A minibinder for a pyridoxamine 5'-phosphate oxidase family protein

The target was a pyridoxamine 5'-phosphate oxidase family protein, with this sequence: MKGLRDYFENKRGTGVMSTADKDGKVNASIYSRPHFMEDGSVAFIMSDRLTHHNLLSNPHAAYLFMEEGLGYKGKRLYLTKIREEKNKDLIQSLSRRGYRNEKTGARFLVVFQVDKVMPLIGAGDETEG

The starting binder was: GLLTFYEFNNMKLTPEQIAKFDKMSDDELIAAAKEAKAKGDYETYYAILKYDLLFDISLGLFD

Backbone model:
Amino acid sequence: MKGLRDYFENKRGTGVMSTADKDGKVNASIYSRPHFMEDGSVAFIMSDRLTHHNLLSNPHAAYLFMEEGLGYKGKRLYLTKIREEKNKDLIQSLSRRGYRNEKTGARFLVVFQVDKVMPLIGAGDETEG
Amino acid sequence: GLLTFYEFNNMKLTPEQIAKFDKMSDDELIAAAKEAKAKGDYETYYAILKYDLLFDISLGLFD
Repeated sequence: MKGLRDYFENKRGTGVMSTADKDGKVNASIYSRPHFMEDGSVAFIMSDRLTHHNLLSNPHAAYLFMEEGLGYKGKRLYLTKIREEKNKDLIQSLSRRGYRNEKTGARFLVVFQVDKVMPLIGAGDETEG
Repeated sequence: GLLTFYEFNNMKLTPEQIAKFDKMSDDELIAAAKEAKAKGDYETYYAILKYDLLFDISLGLFD
């Protein structure tokens, strides 16, 4: 059985990260596939935008990933932020582009534990849309 | 014109597009994307957005 790391390494697609502020006001934005850390946590590179801001006061997130192609295949990850790092060298090593840095703003490596994994469409889903 | 989500999700970049964007700084890419959108050059606009996602650059164009 392939694990979650193997899945995201072998599947292309588009993901959406959903977060909320401390009052539950929600946000959703497009984010690339997660990076897998040695301890089994997952990480996303984030700019200093609303997604990152929400995670300062509310550590919960959902990541919805839709695979390329037909059939509505994908996954939903339910996440809790456990740390973040500002280490430029680590962030650069995870980005797939060569070193062409011009820094407009700060970037963060936001690290999450994976609380739950569900199919994109399927059982236990509280909504259809 | 504008792409649907499925069209963007299935979009592929050519090696030529990748080589062009690899030569550009993050600020140059951001400026090029904004200019392309303003001019209605959606081919360039979506290509830069796709490049950002594929290479996990986090230019801040989506969020």

Every structure described here was a computed model, and every binding outcome was a prediction from such models, not a measurement.

The first mutant combined the binder swaps p.Asn9Ser, p.Lys23Asp, p.Asp26Glu and p.Asp63Gln, and was predicted to diminish binding. In the starting binder, Asn9 hydrogen-bonded to target Thr14 and Glu67, Asp26 formed salt bridges with target Arg97 and Arg107, and Asp63 hydrogen-bonded to target Tyr31 and Thr51. Changing the reach of these side chains may have spoiled their alignment, but the mutant could not be placed reliably. The starting design remained the baseline.

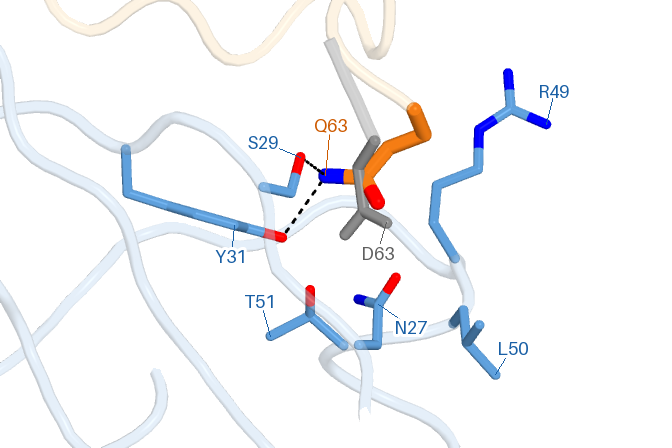
Binder swap p.Asp63Gln, with the old side chain gray, the new one orange, and target residues including Tyr31, Arg49 and Thr51 blue. Here and below, any dashes link polar atoms that lie close in one sampled model; the text follows the consensus of the predictions, so the two can differ.

Together, p.Asn10Lys, p.Ile57Asn and p.Gly60Ser were predicted to diminish binding. Binder Asn10 had hydrogen-bonded to the backbone of target Gly69, while the backbones of Ile57 and Gly60, in the binder's C-terminal loop, bonded to target Arg107 and Arg49, respectively. The new pose was too uncertain to show what went missing.

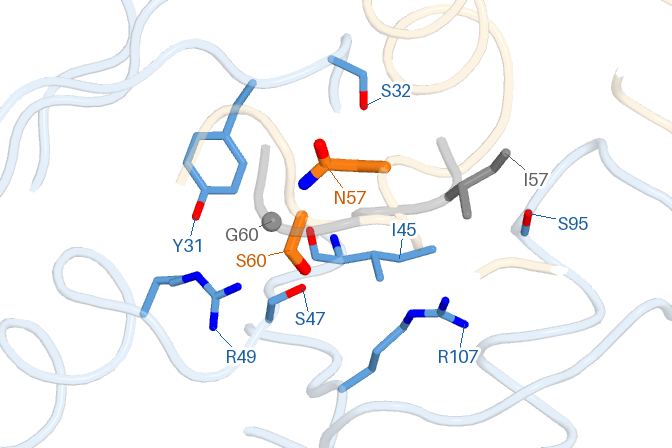
Swaps p.Ile57Asn and p.Gly60Ser, laid onto the earlier pose near target Ser32, Arg49 and Arg107.

The single swap p.Ile57Ser was predicted to boost binding. Isoleucine had rested against target Arg97, whereas serine lay against target Tyr31 and Ser32 and hydrogen-bonded to both the side chain and backbone of the latter. A small hydroxyl group probably suited this polar loop better than a branched hydrocarbon. This mutant became the baseline.

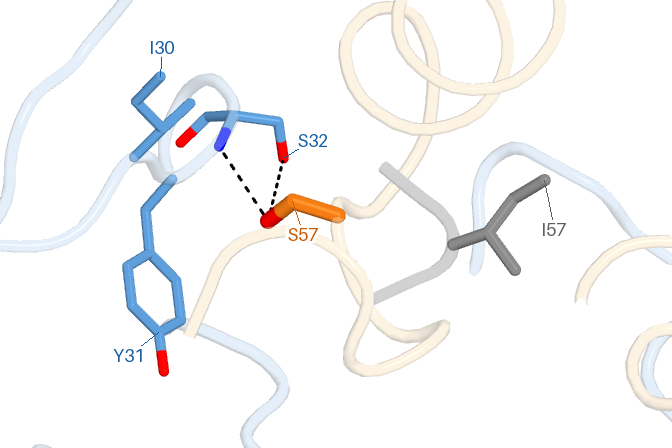
Swap p.Ile57Ser beside target Ile30, Tyr31 and Ser32, with the old binder laid onto the new pose.

With p.Met24Asp, p.Ser25Gln, p.Leu29Trp and p.Phe55Trp, predicted binding diminished sharply. Phe55, in the binder's fourth helix, had leaned on target Arg96 and Arg97, and the other three positions also lay near that Arg97. Two tryptophans might have crowded the area, although no dependable pose emerged to confirm it.

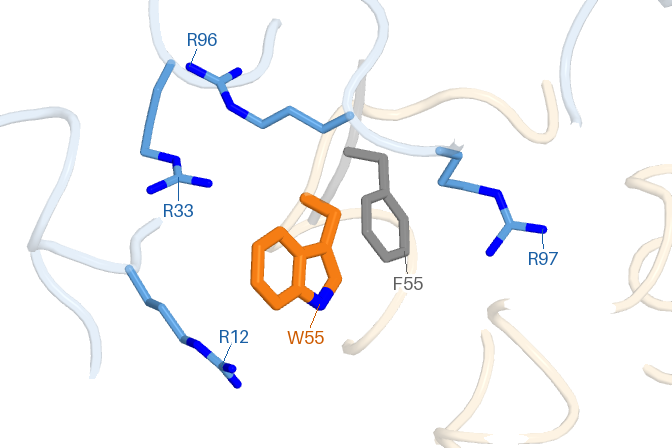
Swap p.Phe55Trp with target Arg12, Arg33, Arg96 and Arg97.

A mutant carrying p.Lys12Asn, p.Phe21Asp, p.Leu53His and p.Gly60Gln was predicted to diminish binding greatly. It removed the charge that had paired binder Lys12 with target Glu68, and put a polar ring where binder Leu53 had touched target Thr14 and Ser32. Either could have mattered, but the mutant's placement was unresolved.

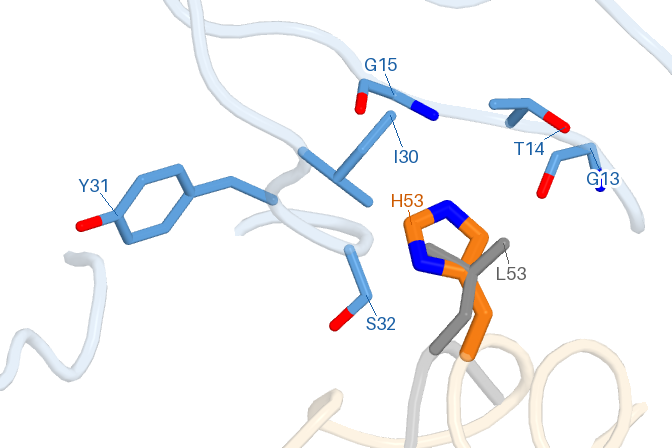
Swap p.Leu53His near target Thr14, Ile30 and Ser32.

The swaps p.Leu53Met, p.Leu59Tyr and p.Asp63Leu were predicted to diminish binding severely. The binder's terminal Asp63 had hydrogen-bonded to target Ser29, Tyr31 and Thr51. A leucine side chain cannot accept bonds from those hydroxyls, which offered a plausible explanation in the absence of a trustworthy pose.

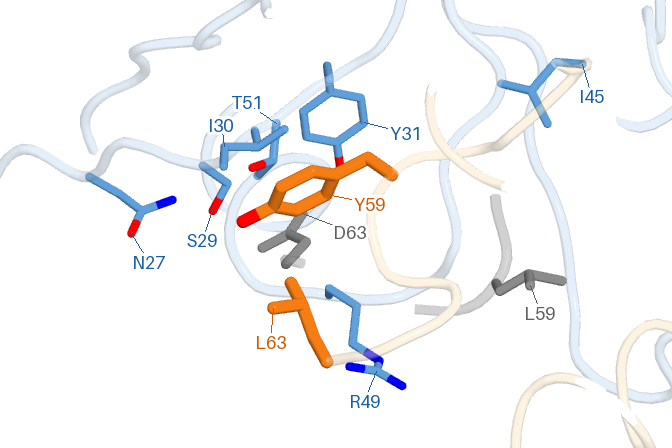
Swaps p.Asp63Leu and p.Leu59Tyr, laid onto the earlier pose near target Ser29, Tyr31, Arg49 and Thr51.

Combining p.Asn9Leu, p.Ser25Thr, p.Ser57Asn and p.Gly60Ser was predicted to diminish binding markedly. The binder gave up the Asn9 amide that had bonded to target Thr14 and Glu67, as well as the Ser57 hydroxyl beside target Ser32. These losses may have contributed, though the modeled complex was too doubtful to interpret.

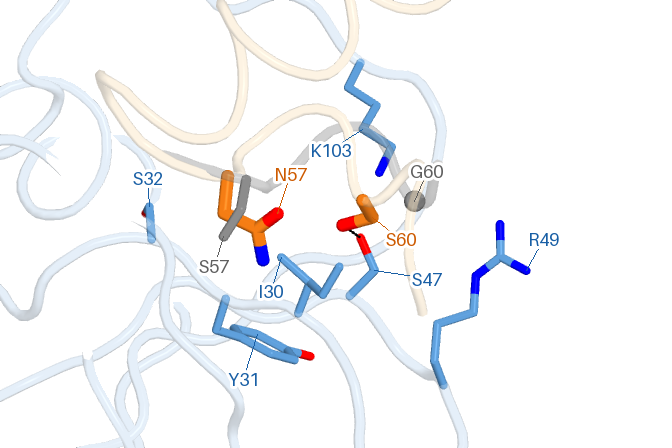
Swaps p.Ser57Asn and p.Gly60Ser with target Tyr31, Ser32, Ser47 and Arg49.

Together, p.Lys20Glu, p.Leu54Asp and p.Phe55His were predicted to boost binding. In the binder's fourth helix, Asp54 kept a backbone hydrogen bond to target Arg33 and added a salt bridge to target Arg12. Binder His55 preserved the phenylalanine's contacts with target Ser32, Arg96 and Arg97, while binder Glu20 made no lasting contact. Added negative charge may have suited this arginine-rich surface, but no swap was tested alone. All three entered the baseline.

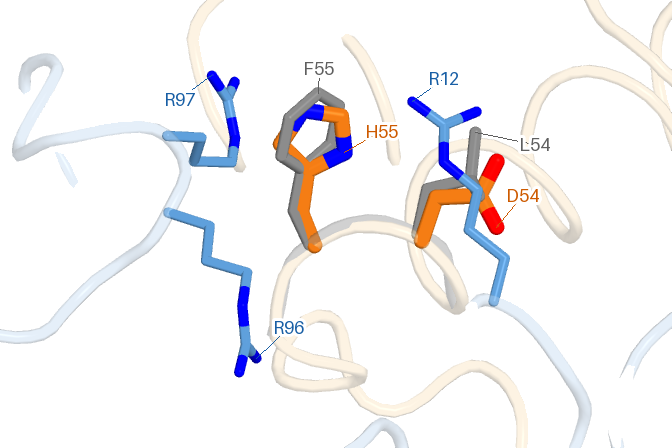
Swaps p.Phe55His and p.Leu54Asp among target Arg12, Arg96 and Arg97.

On its own, p.Asn10His was predicted to diminish binding. In the binder's first helix, histidine retained asparagine's hydrogen bond to the backbone of target Gly69 and also pressed against that residue. Elsewhere, binder Ser58 lost its bond to target Ser47 while other bonds formed. The local contacts did not explain the decline.

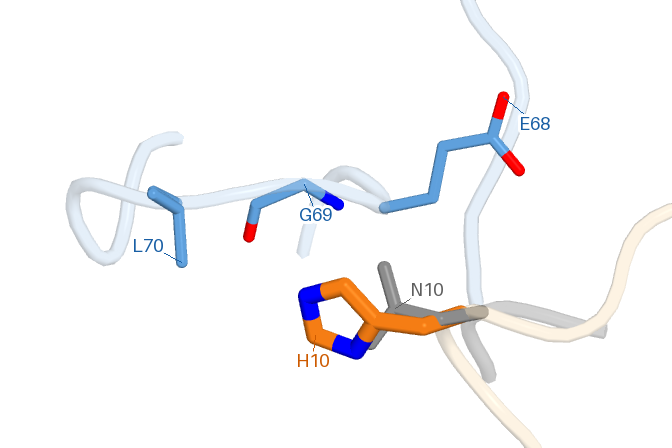
Swap p.Asn10His beside target Glu68, Gly69 and Leu70.

The combination of p.Asp22Glu, p.Asp27Ile and p.Lys50Arg was predicted to leave binding essentially unchanged. Binder Glu22 gained a salt bridge to target Arg100. Binder Ile27 removed a negative charge near target Glu102 but forfeited a hydrogen bond to target Thr104. Binder Arg50 bonded to the backbone of target Gly13 yet brought positive charge close to target Arg12. Gains and costs apparently cancelled, and the baseline was kept.

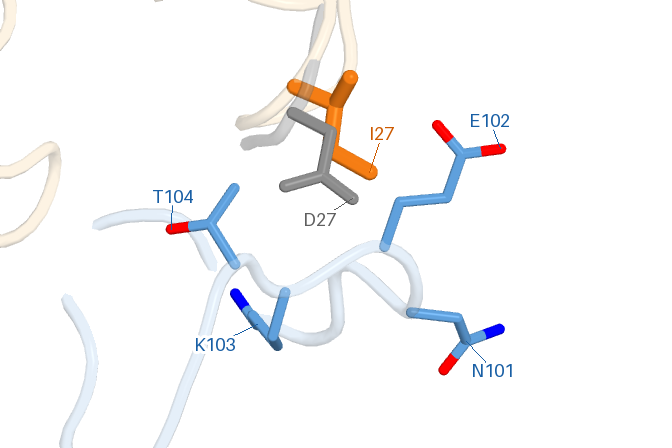
Swap p.Asp27Ile alongside target Asn101, Glu102, Lys103 and Thr104.

For p.Asn10Ser, p.Asp56Tyr and p.Gly60Glu, the prediction was greatly diminished binding. Binder Asp56 had hydrogen-bonded to target His35, Ser95 and the Arg96 backbone; tyrosine lay against target Arg33 and His35 without those bonds. Binder positions 10 and 60 also lost their bonds to target Gly69 and Arg49, respectively. New surface contact seemed a poor substitute for these polar links.

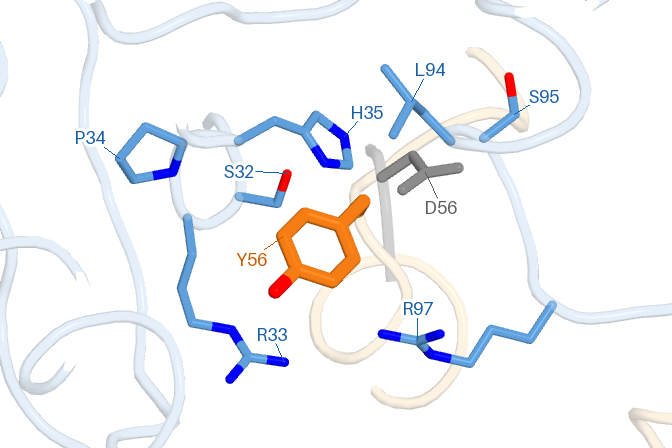
Swap p.Asp56Tyr near target Arg33, His35 and Ser95.

The lone swap p.Ser58Asn was predicted to diminish binding sharply. Serine had touched target Ile45 and bonded through its backbone to target Ser47 and Arg107. Asparagine lost the Ser47 link but gained a bond to the Ile45 backbone and contact with target Met46. Meanwhile, binder His55 and Asp56 lost backbone bonds to target Ser32, suggesting that the larger side chain fitted only by displacing its neighbors.

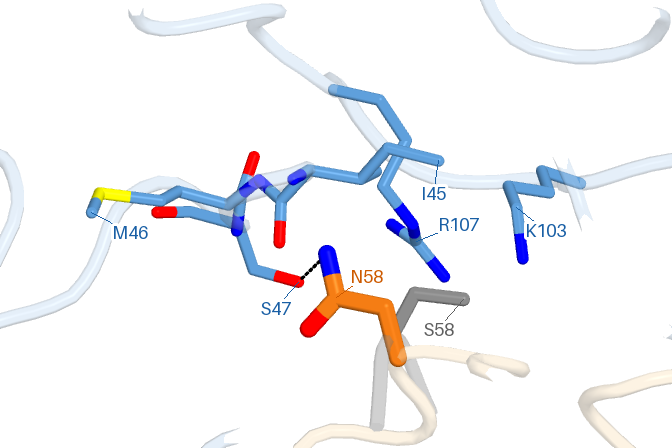
Swap p.Ser58Asn with target Ile45, Met46, Ser47 and Arg107.

With p.Asp56Ser alone, binding was predicted to diminish. Serine kept the backbone bond to target Ser32, but not aspartate's hydrogen bonds to target His35, Ser95 and Arg96 or its contact with target Ile45. Taken with the tyrosine mutant, this suggested that the site needed a compact carboxylate able to engage several partners at once.

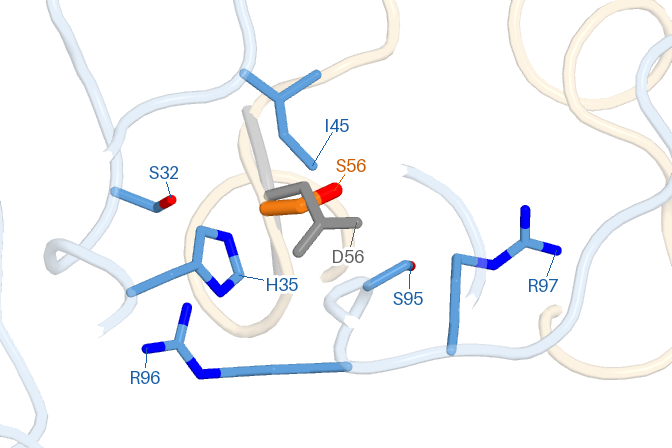
Swap p.Asp56Ser amid target Ser32, His35, Ile45, Ser95 and Arg96.

A mutant carrying p.Thr4Ser, p.Tyr6Phe, p.Leu53Ala and p.Ser58Ala was predicted to boost binding. Binder Ala58 nestled against target Ile45 and Arg107, though without the bond to target Ser47. Binder Ala53 only grazed the surface, where leucine had met target Thr14 and Ser32. Binder Phe6 still touched target Leu70, and binder position 4 still lacked a steady partner. A methyl group at 58 may have suited a tight site, but its contribution could not be separated from the others. All four swaps joined the baseline.

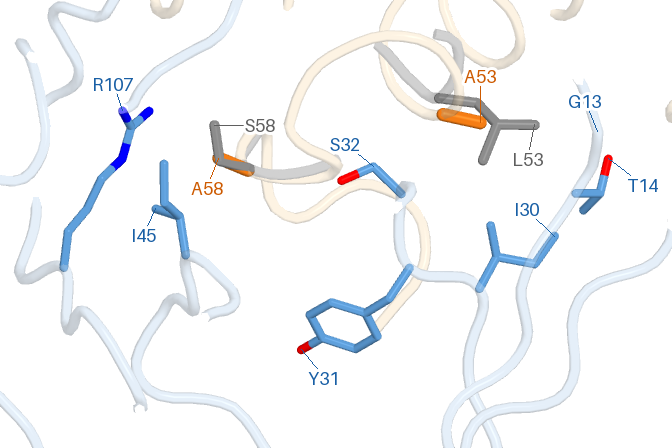
Swaps p.Ser58Ala and p.Leu53Ala with target Thr14, Ser32, Ile45 and Arg107.

Applied to this baseline, p.Asn10His was predicted to diminish binding. As before, histidine kept the bond to target Gly69 and lay closer against it. This time, binder Asp26 and Asp56 lost packing against target Glu102 and Arg96, respectively. The cause remained unclear, but asparagine was favored in both backgrounds.

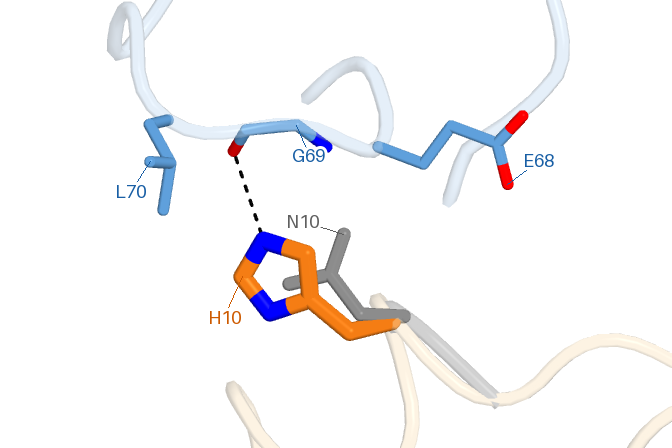
Swap p.Asn10His next to the target loop of Glu68, Gly69 and Leu70.

When p.Asp54Gln, p.Leu59Tyr and p.Asp63Leu were combined, predicted binding diminished steeply. Binder Gln54 traded a backbone bond to target Arg33 for a hydrogen bond to target Glu68, and binder Tyr59 gained a backbone bond to target Arg49. Binder Leu63, however, merely brushed target Ile30, giving up aspartate's bonds to target Ser29, Tyr31, Arg49 and Thr51. Losing this anchor plausibly outweighed the gains.

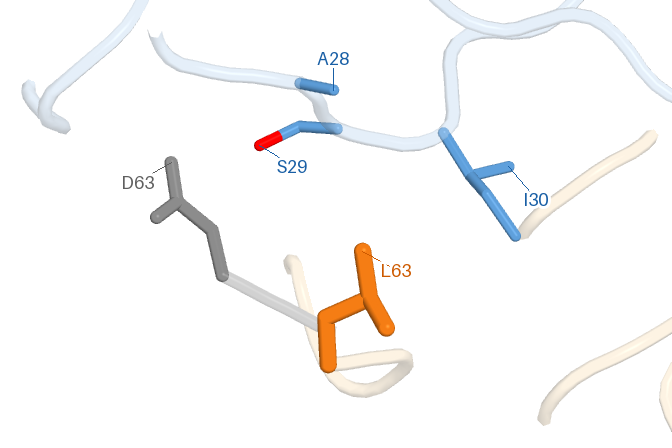
Swap p.Asp63Leu near target Ala28, Ser29 and Ile30, with the old binder laid onto the new pose.

The swaps p.Asp27Thr, p.Ser57Met, p.Phe62Tyr and p.Asp63Tyr were predicted to diminish binding greatly. Binder Thr27 lost aspartate's hold on target Glu102 through Thr104, and binder Met57 touched target Ile30 instead of bonding to target Ser32. Binder Tyr62 stayed against Ile30 but lost its backbone bond to target Ser29, while binder Tyr63 scarcely reached the target. The bulkier C-terminal loop probably fitted this polar surface poorly.

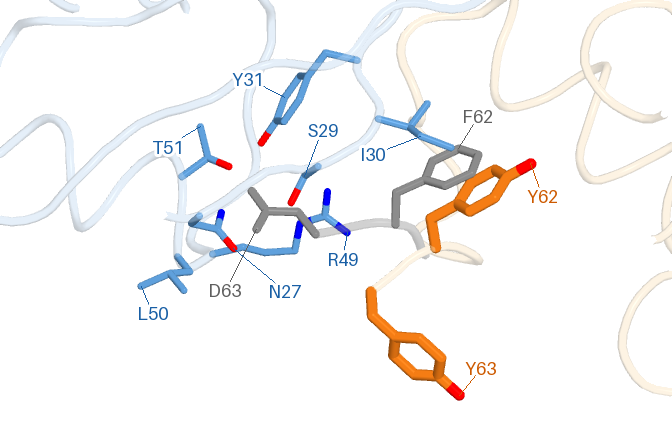
Swaps p.Asp63Tyr and p.Phe62Tyr with target Ser29, Ile30, Tyr31 and Arg49.

Introducing p.Asn9Ala, p.Phe21Leu, p.His55Asn and p.Ala58Asp was predicted to diminish binding. Binder Leu21 and Asn55 kept their predecessors' contacts, and binder Asp58 gained salt bridges to target Arg100 and Arg107. Binder Ala9, though, lost the hydrogen bonds to target Thr14 and Glu67. That loss, or the extra bulk at 58, may have cost more than the charge pairing returned.

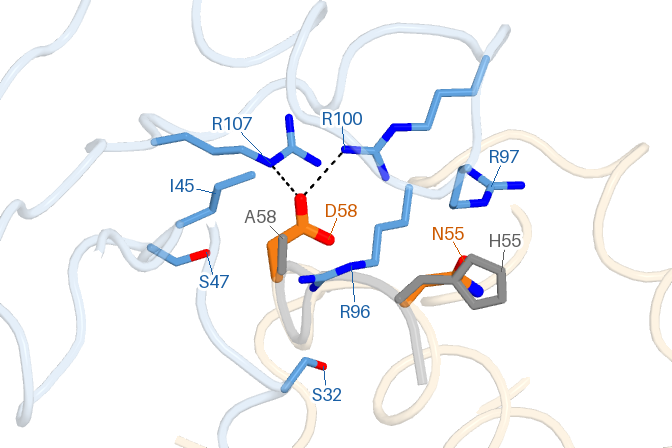
Swaps p.Ala58Asp and p.His55Asn among target Ile45, Arg96, Arg97, Arg100 and Arg107.

By itself, p.Asp63Asn was predicted to diminish binding. Asparagine hydrogen-bonded to target Ser29 and touched target Arg49, but lacked aspartate's bonds to target Tyr31, Arg49 and Thr51. Because the two side chains are nearly the same size, the result pointed to a need for negative charge and paired acceptor oxygens.

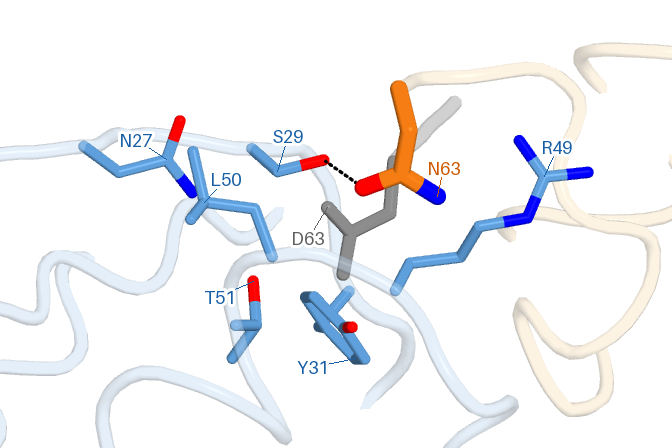
Swap p.Asp63Asn beside target Ser29, Tyr31, Arg49 and Thr51.

The best design overall therefore carried p.Thr4Ser, p.Tyr6Phe, p.Lys20Glu, p.Leu53Ala, p.Leu54Asp, p.Phe55His, p.Ile57Ser and p.Ser58Ala. Together these swaps were predicted to boost binding greatly over the starting design, and the interface was modeled with confidence.

Its sequence was: GLLSFFEFNNMKLTPEQIAEFDKMSDDELIAAAKEAKAKGDYETYYAILKYDADHDSALGLFD

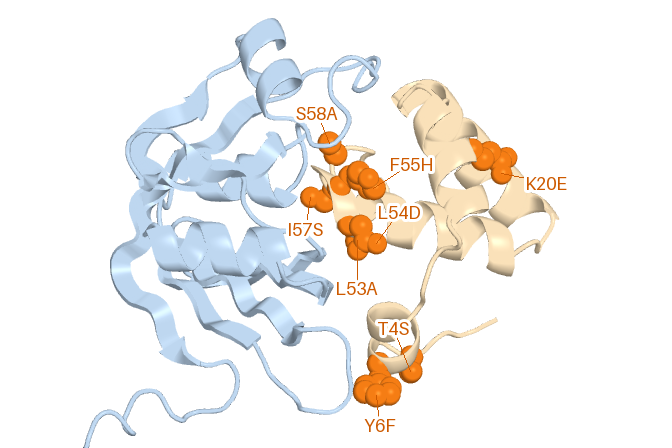
The whole final complex, with the target pale blue, the binder pale orange, and side chains that differ from the start as orange spheres.

The predictions favored a binder that met this target with compact, mostly polar side chains along the end of its fourth helix and its C-terminal loop. Single swaps supported aspartate at 56 for target His35, Ser95 and Arg96, serine at 57 for target Tyr31 and Ser32, and aspartate at 63 for target Tyr31, Arg49 and Thr51. They also supported a small residue at 58 beside target Ile45, where the best design had alanine, and asparagine over histidine at 10 beside target Gly69.

With less certainty, since the swaps came in groups, the predictions favored binder Asn9 against target Thr14 and Glu67, binder Asp26 paired with target Arg97 and Arg107, binder Asp54 and His55 among the target's arginines, and binder Gly60 beside target Arg49. Binder Phe5, Phe6 and Phe62 supplied nonpolar contact with target Met66, Leu70 and Ile30, respectively. The predictions disfavored bulky side chains at binder positions 56 to 58, neutral replacements for the aspartates at 56 and 63, and new contacts gained at the expense of the hydrogen bonds around those two anchors.